Researcher: The target is the uncharacterized HTH-type transcriptional regulator in the TAR-I ttuE-ttuC' intergenic region of Agrobacterium vitis.

Target sequence: MVKPGQILRAAVRETAEPLTELAGDSVSSAGRVSAAYHAIRNAIRTNVFPPGYQAAEIEIARQLGMSRTPVHEAMARLQEDGLVRILPKKGIIICALSPADIEEIYEVTIALEGAAASRLAMIDAPVKAEVVALLRDATEAMVAALERNDLPGWAAADERFHETLVACAAQ

Starting minibinder sequence: MRDRWLRRYRRAVREAVGGDADSIELAETMIEAFESRLDFVYGEDAPTDPEVAKVSQEHLWSRI

Modeller: All structures and binding outcomes here are computed predictions, not experimental measurements.

Researcher: What happens with tyrosine in place of the binder's Phe40, which sits in helix 2 against the target's Leu146, Leu151 and Trp154?

Modeller: Predicted affinity is about the same, so Phe40 stays. Tyrosine meets the same three residues, and its hydroxyl seems to add nothing on this hydrophobic patch.

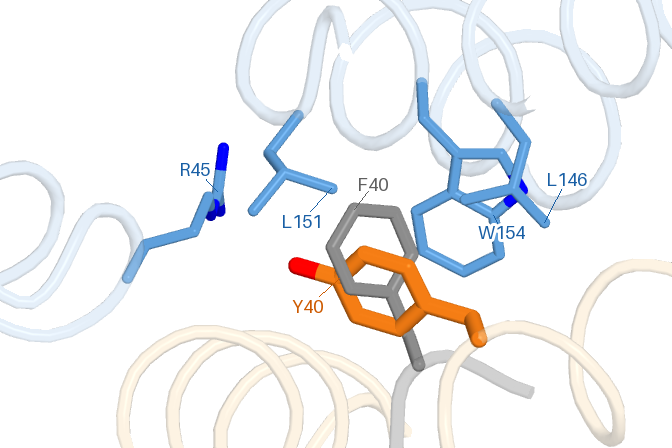
Tyrosine (orange) in place of Phe40 (gray), with target residues in blue, including Leu146, Leu151 and Trp154. Dashes in these pictures mark polar contacts in a single prediction; only those that persist from model to model count as bonds in the text.

Researcher: And aspartate in place of Pro47, a binder loop residue that grazes the target's Arg85 and Ile93?

Modeller: Computed binding goes up slightly, making this the best design so far. Asp47 has no steady target partner, so its contacts don't explain the gain, though elsewhere binder Trp61 picks up target Ile44.

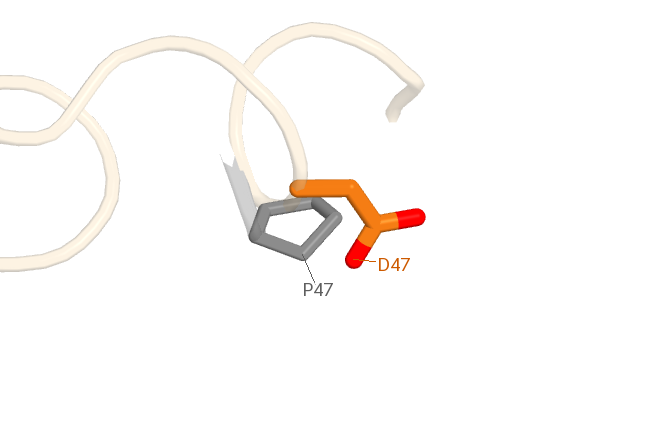
Aspartate in place of Pro47, with the old binder overlaid on the new pose.

Researcher: In helix 3, binder Arg63 forms a salt bridge with target Asp158 and touches His162. What about leucine in place of Arg63?

Modeller: That is predicted to diminish binding slightly, so arginine remains. Leucine touches the target's His162 and Ile105, but removing a positive charge near Asp158 probably costs more than this packing returns.

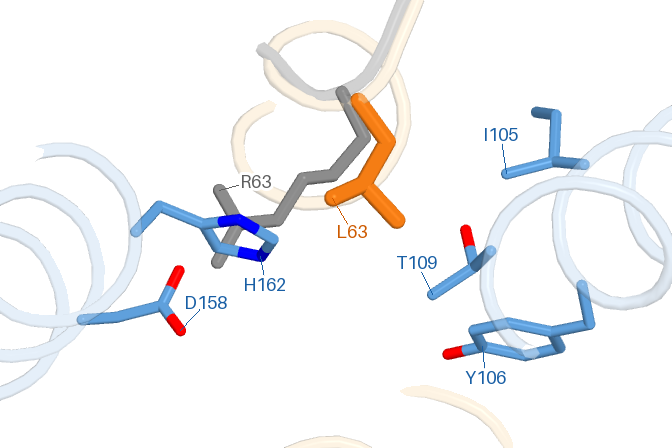
Leucine in place of Arg63, near target Ile105, Asp158 and His162.

Researcher: Binder Trp5, in helix 1, lies against the target's Glu103, Tyr106, Glu107 and Ile110. How does leucine in place of Trp5 fare?

Modeller: Predicted affinity increases, and the mutation is carried forward. Leucine touches only target Tyr106, while binder Arg4 gains salt bridges to target Glu103 and Glu107. The bulky ring may have fitted poorly beside those acidic side chains.

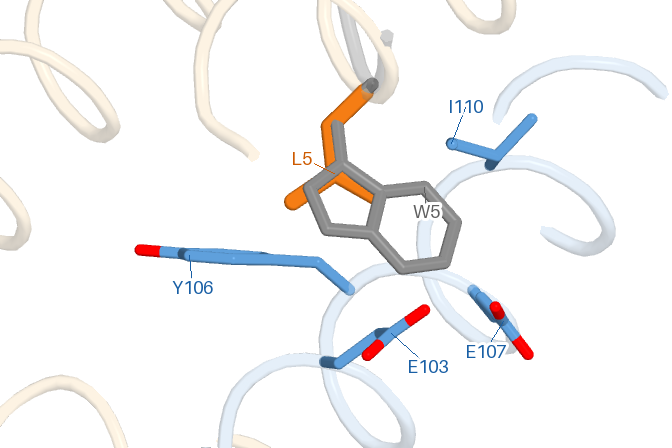
Leucine in place of Trp5, near target Glu103, Tyr106, Glu107 and Ile110.

Researcher: What about asparagine in place of the binder's Gln57? That helix 3 glutamine touches target Pro51 and Leu97, hydrogen-bonding to the latter's backbone.

Modeller: Computed binding hardly moves, and Gln57 stays. The shorter amide bonds instead to the target's Asn47 and Arg45 backbone, apparently an even trade.

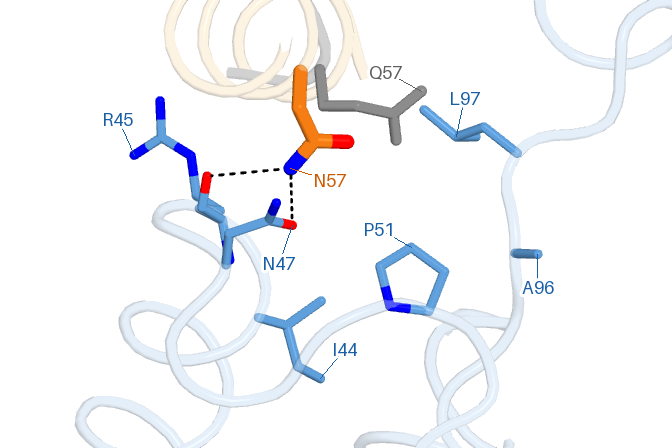
Asparagine in place of Gln57, near target Arg45, Asn47, Pro51 and Leu97.

Researcher: And tyrosine in place of Val13, where the binder's helix 1 rests on target Ala117?

Modeller: Computed binding goes down, so valine is kept. Tyrosine contacts the target's Glu113, Gly114 and Ala117, hydrogen-bonding to the backbone of the first two. However, binder Tyr9 and Ala16 lose packing against Glu113 and Ala117 respectively, suggesting that the large ring crowds closely fitted helices.

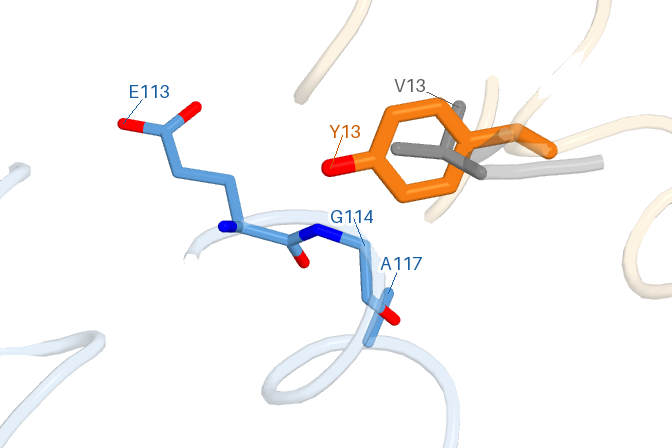
Tyrosine in place of Val13, near target Glu113, Gly114 and Ala117.

Researcher: Binder Glu32, in helix 2, makes a salt bridge with target Arg136 and touches Thr139. What does arginine in place of Glu32 do?

Modeller: It leaves predicted affinity essentially unchanged and is not adopted. Arginine still touches target Thr139 and pairs with Glu140 instead. With both charges nearby, the target seems able to accommodate either.

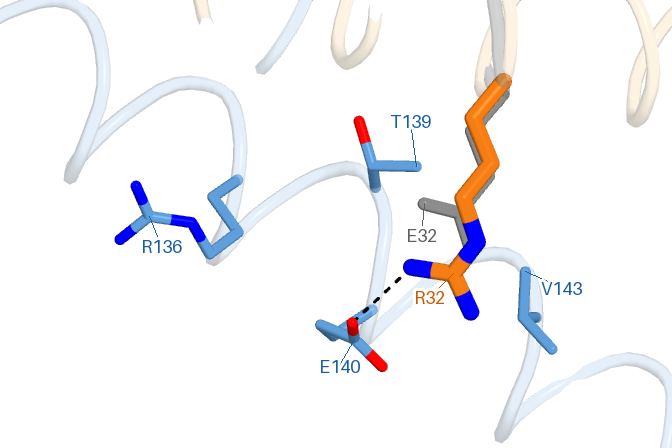
Arginine in place of Glu32, near target Arg136, Thr139 and Glu140.

Researcher: How about asparagine in place of Glu58, which hydrogen-bonds from the binder's helix 3 to target Asn47?

Modeller: Computed binding holds level, so Glu58 remains. Asparagine only brushes the target's Arg45, Thr46 and Asn47, which suggests the original hydrogen bond contributes little.

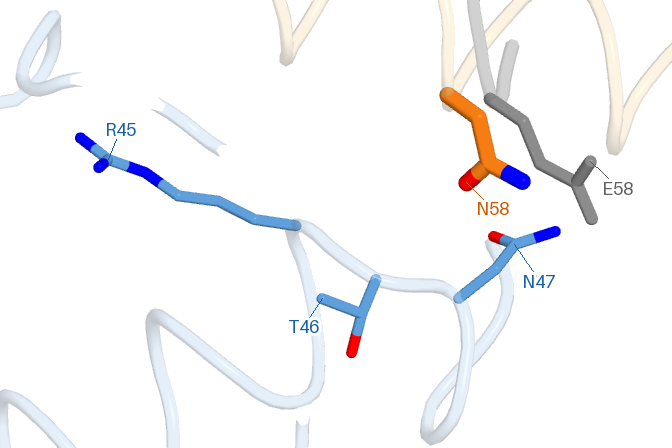
Asparagine in place of Glu58, near target Arg45, Thr46 and Asn47.

Researcher: One binder variant combines tyrosine in place of Arg4, alanine in place of Glu32, arginine in place of Gln57 and leucine in place of Trp61. On the target, Arg4 pairs with Glu103 and Glu107, Glu32 pairs with Arg136, Gln57 meets Pro51 and Leu97, and Trp61 touches Ile44, Arg45, Leu83 and Leu97. What results?

Modeller: Predicted affinity stays about the same, and the best design so far stands. Tyr4 and Ala32 scarcely reach the target. Arg57 hydrogen-bonds to target Asn47 and the Ile44 backbone, while Leu61 keeps most of tryptophan's partners. The new bonds may offset the lost salt bridges, but individual effects can't be separated.

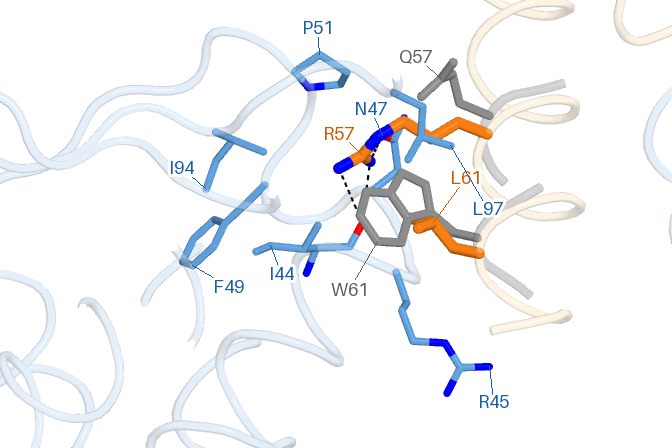
Arginine in place of Gln57 and leucine in place of Trp61, near target Ile44, Arg45, Asn47, Pro51 and Leu97.

Researcher: What if the binder has lysine in place of Met1, phenylalanine in place of Ala16, methionine in place of Ser23 and threonine in place of Arg37? Met1 touches target Glu103, and Ala16 touches target Ala117 and Ser118. In helix 2, Ser23 hydrogen-bonds to target Lys128, and Arg37 bridges target Glu113 and Asp158 beside Trp154.

Modeller: Predicted affinity decreases, so the set is dropped. Lys1 makes little contact, Phe16 keeps alanine's partners, Met23 lies against target Ala121 and Lys128, and Thr37 meets target Tyr106 and Trp154. Lost polar bonds or added bulk could be responsible, but no single mutation can be blamed.

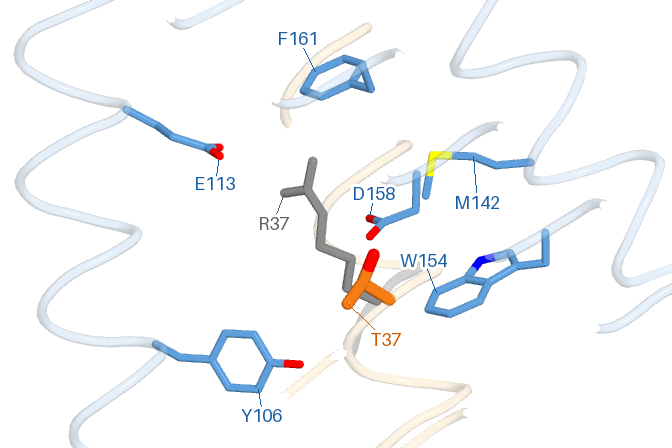
Threonine in place of Arg37, near target Tyr106, Glu113, Trp154 and Asp158.

Researcher: Binder Tyr9, in helix 1, rests on target Ile110 and hydrogen-bonds to Glu113. What comes of isoleucine in place of Tyr9?

Modeller: Computed binding goes down slightly, and tyrosine stays. Isoleucine only skims target Ile110, probably lacking both the reach and the hydroxyl this spot suits.

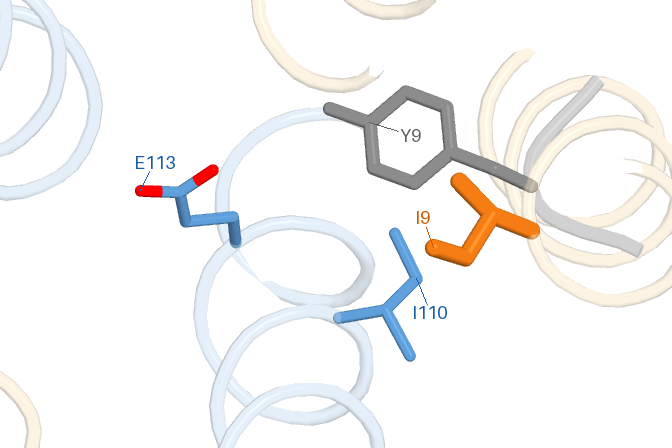
Isoleucine in place of Tyr9, near target Ile110 and Glu113.

Researcher: Consider a binder with tyrosine in place of Arg4, glutamate in place of Ala12, leucine in place of Phe40 and leucine in place of Trp61. Arg4 and Trp61 have the contacts already described, Ala12 in helix 1 grazes target Ile110, and Phe40 covers target Leu146, Leu151 and Trp154. How does it compare?

Modeller: The combination is predicted to boost binding slightly and becomes the best design so far. Glu12 settles against target Ile110, Leu40 retains only target Trp154, Leu61 meets target Pro51 and Leu97, and Tyr4 forfeits the salt bridges. Tyr4 and Leu61 also appear in the earlier neutral combination, so Glu12 or Leu40 may matter, but neither is isolated.

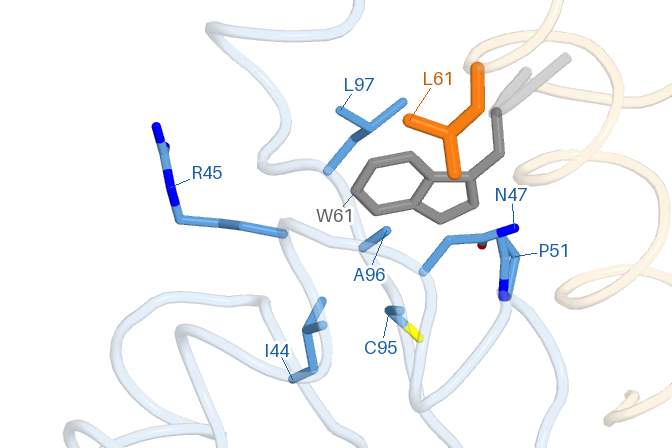
Leucine in place of Trp61, near target Ile44, Arg45, Pro51 and Leu97.

Researcher: What about valine in place of Thr29, glutamate in place of Arg37, glutamine in place of Val55 and lysine in place of Arg63? Binder Thr29 touches target Leu135 and Arg136, and binder Val55 touches target Leu151 and Trp154. Both arginines pair with target Asp158, and Arg37 also with Glu113.

Modeller: There is no appreciable change in computed binding, and the mutations are not kept. Val29 retains threonine's partners, Gln55 keeps target Leu151, and Lys63 meets target Ile105. Glu37 hydrogen-bonds to target Tyr106 but sits near the like-charged Asp158. The contacts don't explain this tolerance, which cautions against calling either arginine essential.

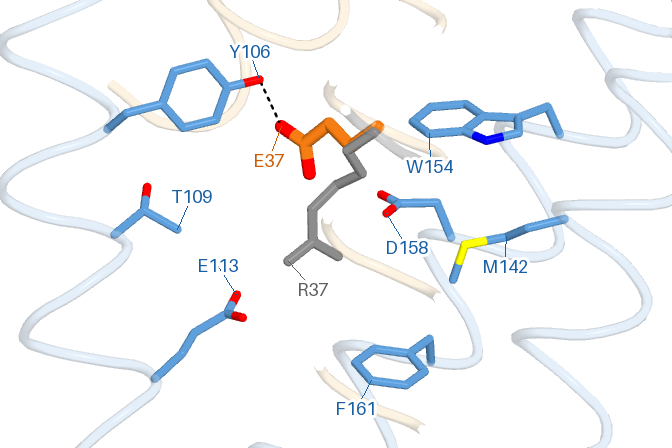
Glutamate in place of Arg37, near target Tyr106, Glu113, Trp154 and Asp158.

Researcher: And isoleucine in place of Ala33, where the binder's helix 2 meets target Thr139, Met142 and Phe161?

Modeller: Predicted affinity is much the same, so alanine stays. Isoleucine touches the same three residues, suggesting there is room for extra bulk but little reward.

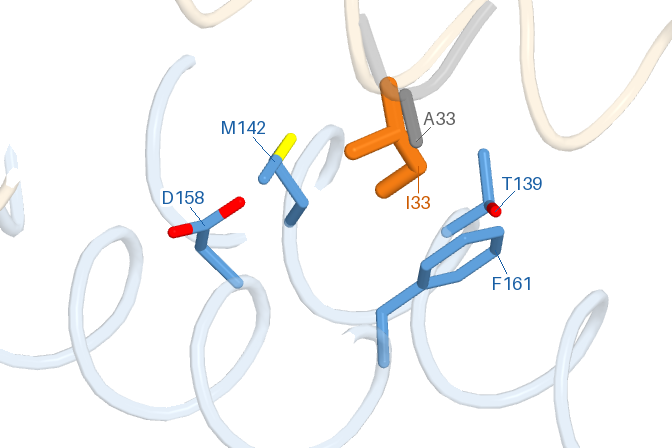
Isoleucine in place of Ala33, near target Thr139, Met142 and Phe161.

Researcher: Which design is best overall?

Modeller: The binder carrying Tyr4, Leu5, Glu12, Leu40, Asp47 and Leu61. Relative to the start, its predicted affinity increases greatly.

Its sequence is: MRDYLLRRYRREVREAVGGDADSIELAETMIEAFESRLDLVYGEDADTDPEVAKVSQEHLLSRI

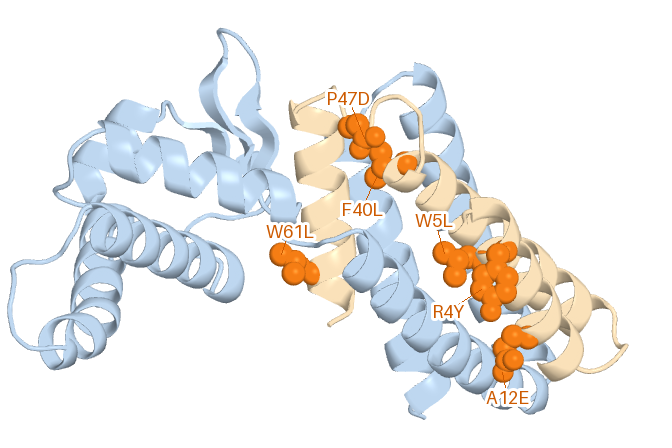
The final complex, with the target pale blue, the binder pale orange and side chains that differ from the start as orange spheres.

Researcher: What does this target want from a binder?

Modeller: The predictions favor a largely hydrophobic face on helix 2. Binder Leu26, Met30 and Ala33 cover the target surface around Leu120, Met142 and Phe161, while binder Phe34, Leu38, Val41 and Tyr42 surround target Tyr106, joined by Leu60 from helix 3. Most of these are never varied, so their role is inferred from contacts.

On helix 1, the predictions prefer leucine to tryptophan at position 5, a compact side chain at 13 and, slightly, a hydrogen-bonding tyrosine at 9. They also lean toward aspartate at loop position 47 and a positive charge at 63. Binder Arg37 complements target Glu113 and Asp158, though it is replaceable in one combination. Positions 32, 33, 40, 57 and 58 tolerate the alternatives tried. Avoid bulky rings at 5 and 13, where touching more of the target comes with weaker predicted binding.